Target, orotate phosphoribosyltransferase from Brucella suis: MNTDDVLAVFREAGAILEGHFILTSGLRSPVFLQKARVFMHADKTEKLCKALAEKIRAADLGPIDYVVGPAIGGLIPSYETSRHLGVPSVWVERENGVFRLRRFDVPKGARVVIVEDIVTTGLSIRETIDCMKDLGIEVVAAACIVDRSAGKADVGTRLISLAEYEVPAYPADKLPPELAAIPAVKPGSRNI

Starting design, a 64-residue helical minibinder: NLLKILKKFFEAYEAAGGDDEAIAMAFAAVAGESPEHAEFKEKYSDQELYELLKLYRRYAEENQ

Here is the predicted structure of the unmutated complex.
Amino acid sequence: MNTDDVLAVFREAGAILEGHFILTSGLRSPVFLQKARVFMHADKTEKLCKALAEKIRAADLGPIDYVVGPAIGGLIPSYETSRHLGVPSVWVERENGVFRLRRFDVPKGARVVIVEDIVTTGLSIRETIDCMKDLGIEVVAAACIVDRSAGKADVGTRLISLAEYEVPAYPADKLPPELAAIPAVKPGSRNI
Amino acid sequence: NLLKILKKFFEAYEAAGGDDEAIAMAFAAVAGESPEHAEFKEKYSDQELYELLKLYRRYAEENQ
Repeated sequence: MNTDDVLAVFREAGAILEGHFILTSGLRSPVFLQKARVFMHADKTEKLCKALAEKIRAADLGPIDYVVGPAIGGLIPSYETSRHLGVPSVWVERENGVFRLRRFDVPKGARVVIVEDIVTTGLSIRETIDCMKDLGIEVVAAACIVDRSAGKADVGTRLISLAEYEVPAYPADKLPPELAAIPAVKPGSRNI
Repeated sequence: NLLKILKKFFEAYEAAGGDDEAIAMAFAAVAGESPEHAEFKEKYSDQELYELLKLYRRYAEENQ
């Protein structure tokens, strides 16, 4: 499964919004990704996470004891990916502003893969790695469905991505003609 | 005035709730508030900013 296949799944879910979007940076984009609309569909989630698990196996990381997902965005992809890997999944969740493994006892020296839905900055994965390090848990890799950084995010370990896709963004004074013809709207309102 | 800028980015980071896309959008919004914020954001990689925010958290906890 390549990037185009992943984007086709996102499009089928209605998770790819097309138009003229004003990003909070002031940049303009013809595309906005609404990732939650993918993972509400079990069949699409299965297809993507099975492919991610196959890519994780192909990376030859040695034993994997657990999959770790950062709440909330990582919960569904990490659980489904762990199902295809044949290992349990756990999650970190924020407690007093910091990710914690509140609900689980994972043995020291366990080998884990962190699974995220979408990587943009990579900072959710970095904070998850910090949490694992404090518990003596070994992170052997991170994985995601979509890497939006075009491989530029430094998540603090190897990143295995199913798709690499940088959403186009333009300065307001340098719009392509076809984008300039579309009325601009701000994403992230209730109508998106 | 460094601490004031760090406070802005820290509050944005916390409000994003650990969602990596929300973090990216929140940082861009704070950077867009002024040329001073934009210059600060361009000076540090996201990784470097994260390390600074961890230090700011410790500072803020010690001064509660």

The site centers on the target's loop from Ile118 to Gly122 and the following helix, which carries Leu123, Ser124, Arg126, Glu127 and Asp130. Around it lie the target's Thr24 and Ser25, the stretch from Arg94 to Phe99, and the basic residues Lys35 and Arg148. The binder meets this surface mainly with helices 2 and 4, along with Tyr13 from helix 1 and the loop residue Asp19.

All structures here are computed, and whether a mutation helps or hurts binding is a prediction that no measurement has confirmed. Each round mutates the parent sequence, meaning the best design so far, and is compared with it.

Round 1 makes Arg57Ile in helix 4, and the predicted effect is strongly negative. Arg57 lies against the target's Val98 and hydrogen bonds to the backbone of its Gly97, despite the like charge of target Arg94 nearby. The variant cannot be placed on the target reliably. Isoleucine removes the possible repulsion but has neither the reach nor the hydrogen bond donors of arginine, which may matter more here.

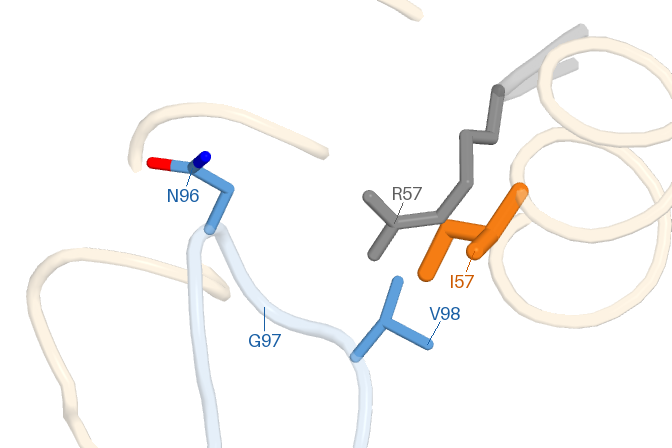
Arg57Ile near target Asn96, Gly97 and Val98, with the old side chain in gray, the new one in orange and target residues in blue. These views use one predicted model apiece and draw its polar contacts as dashes; only those that persist from model to model count as bonds in the text.

Round 2 tries Gln47Ala, also in helix 4, with a positive predicted effect. Both glutamine and alanine rest against the target's Arg126, so the contacts do not explain the gain. Alanine favors helices and has no flexible polar arm to immobilize, either of which could help. The parent sequence now carries Ala47.

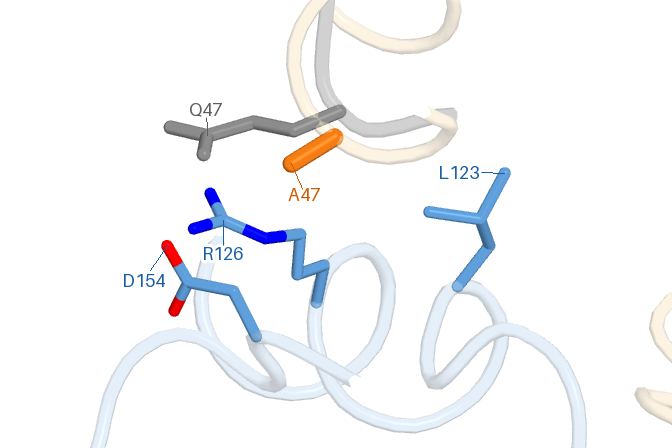
Gln47Ala beside target Leu123, Arg126 and Asp154.

For Phe27Asp in round 3, the predicted effect is strongly negative. The Phe27 ring projects from helix 2 onto the target's Leu123, which the binder's Tyr13, Ile23, Asp46 and Tyr50 also surround. With aspartate, the model finds no dependable binding arrangement. A short, charged side chain probably leaves the leucine poorly covered and is itself costly to bury.

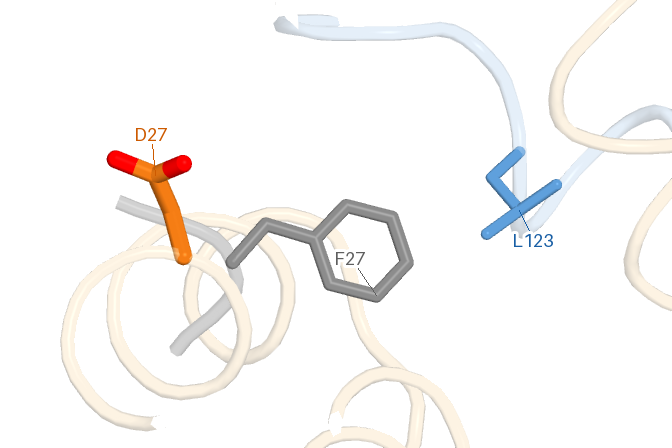
Phe27Asp next to target Leu123.

Round 4 combines Asp20His in helix 2 with Tyr50Asp in helix 4, and the predicted effect is sharply negative. Asp20 hydrogen bonds to the target backbone from Thr120 to Ser124, a turn well suited to cradling a carboxylate. Tyr50 lies along the target's Leu123, Arg126 and Glu127 and hydrogen bonds to its Asp130. The variant's position is uncertain. Histidine lacks the negative charge, while Asp50 would trade a broad ring for an acid near other acids, so either could be responsible.

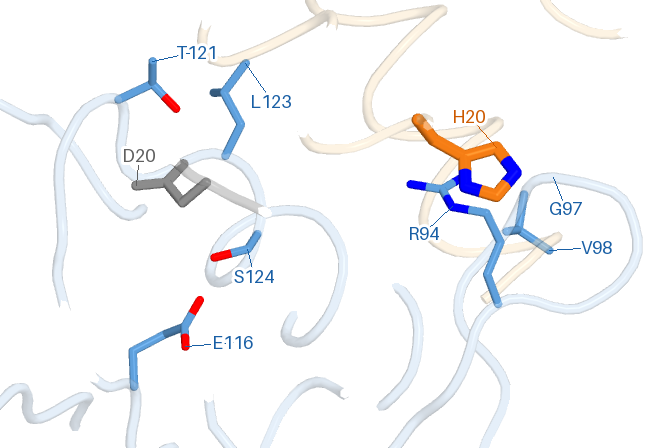
Asp20His, with the variant laid onto the parent's pose, and target residues including Glu116, Thr121, Leu123 and Ser124.

Glu21Arg and Glu51Tyr come together in round 5, where the predicted effect is strongly negative. Glu21, in helix 2, forms a salt bridge with the target's Arg148, whereas Glu51, in helix 4, only grazes target Arg126. No trustworthy complex emerges. Turning an attractive charge pair into a repulsive one is a plausible cause, though the two mutations are not tested separately.

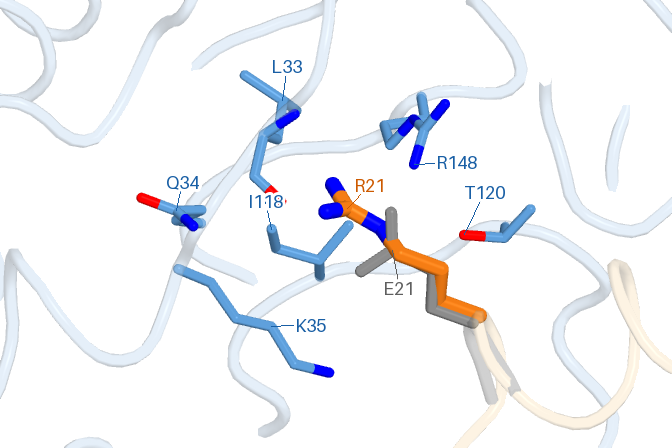
Glu21Arg, with the variant laid onto the parent's pose, near target Lys35, Ile118, Thr120 and Arg148.

In round 6, Phe10Tyr in helix 1 has a positive predicted effect. Neither ring makes lasting contact with the target, and the binder's Arg57 even loses its hydrogen bond to the backbone of target Gly97. The interface offers no explanation, although the added hydroxyl might act through the binder's own fold. Tyr10 joins Ala47 in the parent sequence.

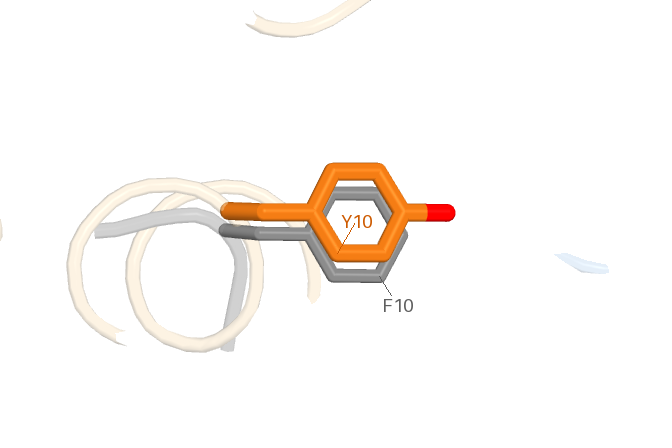
Phe10Tyr, with no target residue close enough to be drawn.

Round 7 introduces Ala47Glu, and the predicted effect is strongly negative. Ala47 sits against the target's Arg126, which might seem a natural partner for glutamate, yet the variant has no well-defined place on the target. The target's Asp154 is also close and could repel an acid. With alanine ahead of both glutamine and glutamate, this position appears to prefer a small, uncharged side chain.

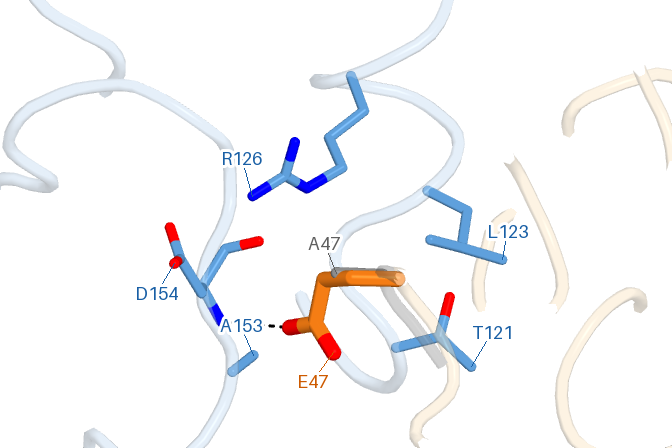
Ala47Glu among target Thr121, Leu123, Arg126, Ala153 and Asp154.

Round 8 pairs Met25Lys with Ala28Ser in helix 2, for a heavily negative predicted effect. Met25 brushes the target's Leu23, Thr24 and Ser25, and Ala28 just reaches that same serine. The variant cannot be docked with confidence, and the loss of such light contacts hardly explains why. Lysine adds positive charge to a helix facing a basic part of the target, and serine favors helices less than alanine does, so both may contribute.

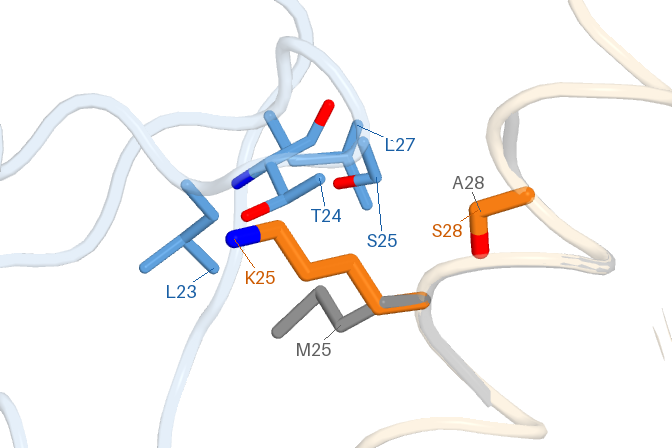
Met25Lys and Ala28Ser, with the variant laid onto the parent's pose, beside target Leu23, Thr24, Ser25 and Leu27.

With Asp20His and Arg57Ser in round 9, the predicted effect is strongly negative. In the parent sequence, Asp20 hydrogen bonds to the target backbone from Thr120 to Leu123, and Arg57 to the backbone of target Asn96. The modelled placement becomes unreliable. Histidine is probably a bulky, poor substitute in the turn, but serine shortens position 57, where isoleucine alone was already damaging. The cost of Asp20His itself therefore remains unresolved.

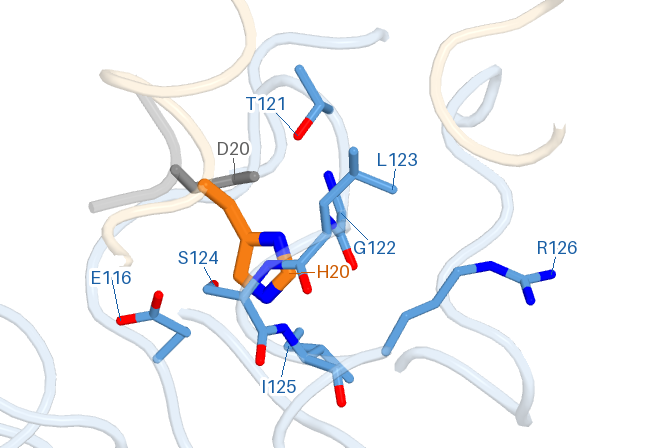
Asp20His, with the variant laid onto the parent's pose, near target Glu116 and the stretch from Thr121 to Arg126.

Round 10 tests Tyr13Asn in helix 1 and Ile23Val in helix 2, and their joint predicted effect is strongly negative. Both original residues lean on the target's Leu123, and Tyr13 also hydrogen bonds to its Glu127. The variant yields no convincing bound structure. Asparagine gives up the ring and its reach, while valine trims a single carbon, but this round alone cannot divide the loss between them.

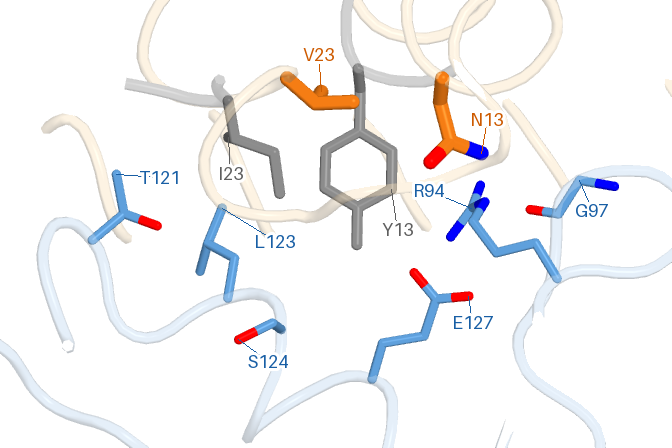
Tyr13Asn and Ile23Val, with the variant laid onto the parent's pose, near target Arg94, Thr121, Leu123 and Glu127.

The predicted effect of Ile23Glu, in round 11, is strongly negative. Ile23 provides a nonpolar contact with the target's Leu123, and with glutamate the model cannot settle on how the proteins meet. As at binder position 27, the likely problem is a charge placed against a hydrophobic side chain.

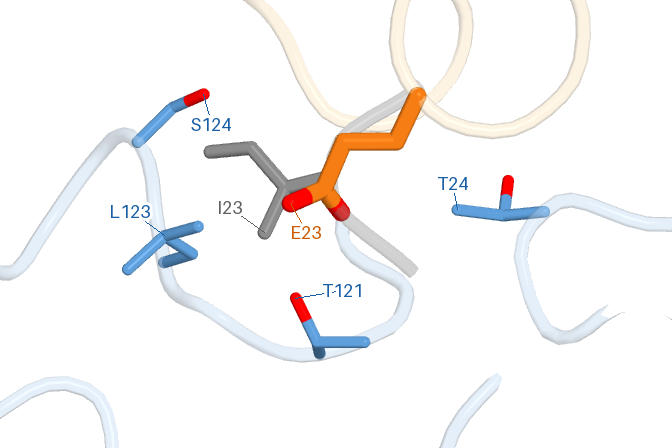
Ile23Glu near target Thr24, Thr121, Leu123 and Ser124.

Round 12 brings Met25Asp and Ala28Glu to helix 2, and the predicted effect is positive. Asp25 still skims the target's Thr24 and Ser25 but no longer reaches its Leu23. Glu28 makes fuller contact with target Ser25 than alanine did, and the binder's Glu21 gains packing against target Lys35 and Ile118. Extra negative charge may suit this basic region, which would fit round 8, although neither mutation can be credited alone. Both enter the parent sequence.

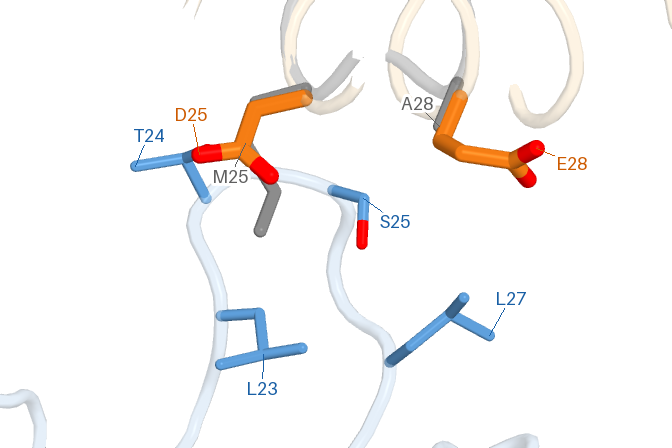
Met25Asp and Ala28Glu beside target Leu23, Thr24, Ser25 and Leu27.

For Gly32Ala in helix 2 and His37Thr in helix 3, round 13 gives a neutral predicted effect. Neither original residue has a consistent contact with the target. Afterwards, Ala32 lightly touches target Ser25 and Thr37 remains out of contact. These positions seem too peripheral for such changes to matter, and the parent sequence is unchanged.

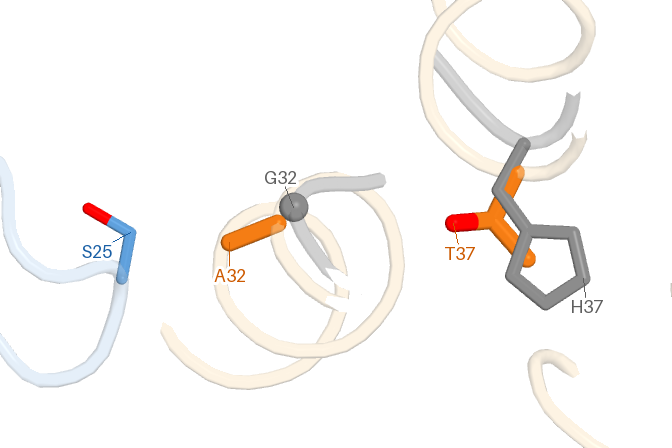
Gly32Ala and His37Thr, with target Ser25.

Round 14 makes Phe27Ile, with a negative predicted effect. Isoleucine only grazes the target's Leu123, and the binder's Asp46 loses its packing there too. New contacts from Tyr13 to target Arg94, Asp20 to the backbone of target Ser124, and Arg57 to target Val98 do not compensate. Isoleucine does less harm than aspartate, suggesting that position 27 needs nonpolar character and also benefits from the size of the ring.

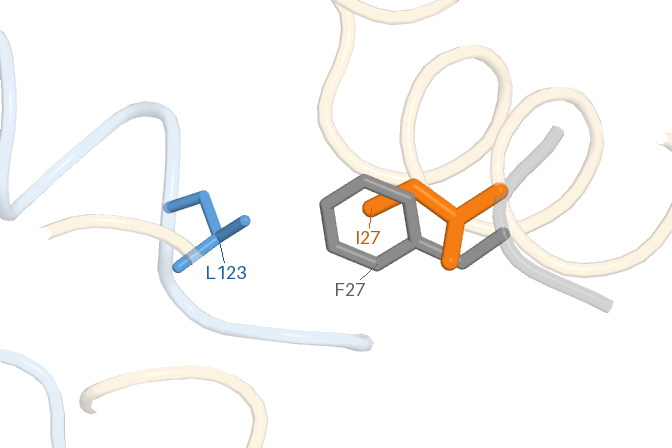
Phe27Ile next to target Leu123.

Gly17Asp, in the loop before helix 2, has a strongly negative predicted effect in round 15. Gly17 makes only faint contact with the target's Arg94, whereas aspartate lies against it and forms a salt bridge. The binder's Asp20 also gains a hydrogen bond to the backbone of target Ser124, while Arg57 loses its bond to target Asn96. These changes do not account for so large a drop. The loop may need a backbone shape that glycine adopts more easily.

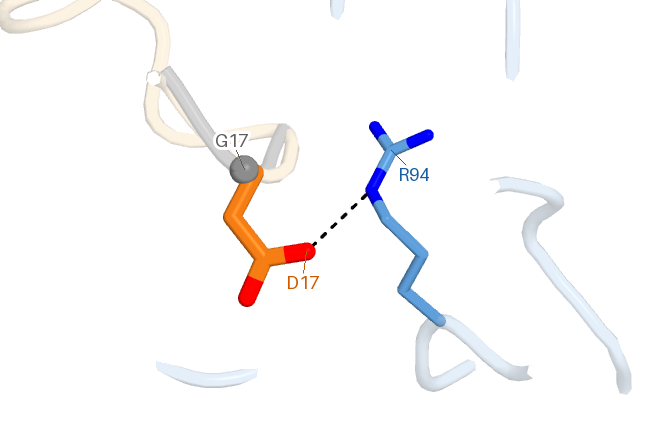
Gly17Asp next to target Arg94.

Round 16 tries Ile23Val alone, and the predicted effect is neutral. Valine makes only light contact with the target's Thr121 and Leu123, and the binder's Asp46 loses its packing on that leucine. Position 23 thus seems to tolerate a smaller nonpolar residue. This points to Tyr13Asn as the main cause of the loss in round 10, although the parent sequence has changed since then. Ile23 is retained.

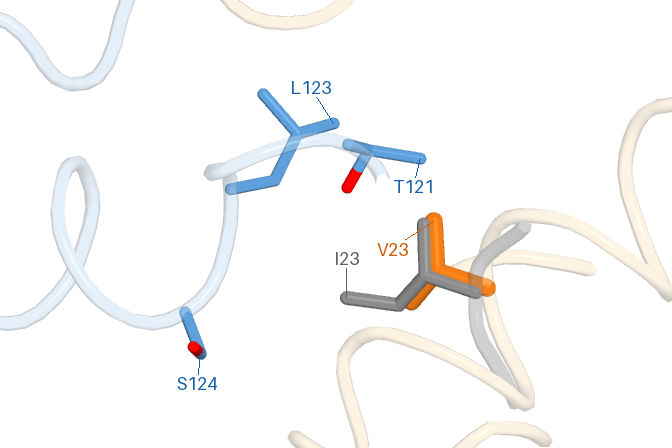
Ile23Val near target Thr121, Leu123 and Ser124.

The best design is the one from round 12, carrying Phe10Tyr, Met25Asp, Ala28Glu and Gln47Ala. Its interface is modelled with confidence, and its predicted binding is far better than that of the starting design.

Final design: NLLKILKKFYEAYEAAGGDDEAIADAFEAVAGESPEHAEFKEKYSDAELYELLKLYRRYAEENQ

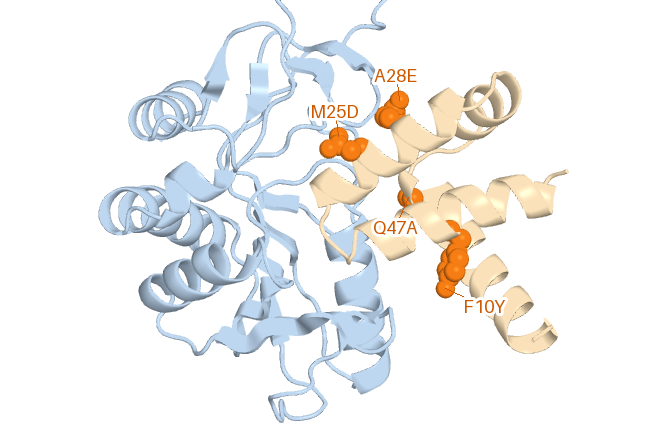
The final complex, with the target in pale blue, the binder in pale orange and the side chains that differ from the start as orange spheres.

The predictions favor a binder that encloses the target's Leu123 with aromatic and nonpolar side chains. That means phenylalanine at position 27, isoleucine or valine at 23, and probably tyrosines at 13 and 50, which also hydrogen bond to target Glu127 and Asp130. A long hydrogen bond donor, Arg57, suits the target backbone at Asn96 and Gly97, and a small residue at 47 suits the spot beside target Arg126.

Acids are favored where the binder faces the target's loop and the basic residues beside it. Asp20 sits in the turn beginning at target Thr120, and Glu21 pairs with target Lys35 and Arg148, though neither was mutated alone. Asp25 and Glu28 help as a pair, and Tyr10 helps without touching the target. The untested salt bridges from Asp19 to target Lys35 and from Lys54 to target Asp130 persist in the final model.

The predictions argue against acids at positions 23 and 27, shorter side chains at 57 and, more tentatively, positive charge at 21 or 25. They also disfavor Asp17 and Glu47, so a nearby target arginine is not reason enough to add an acid.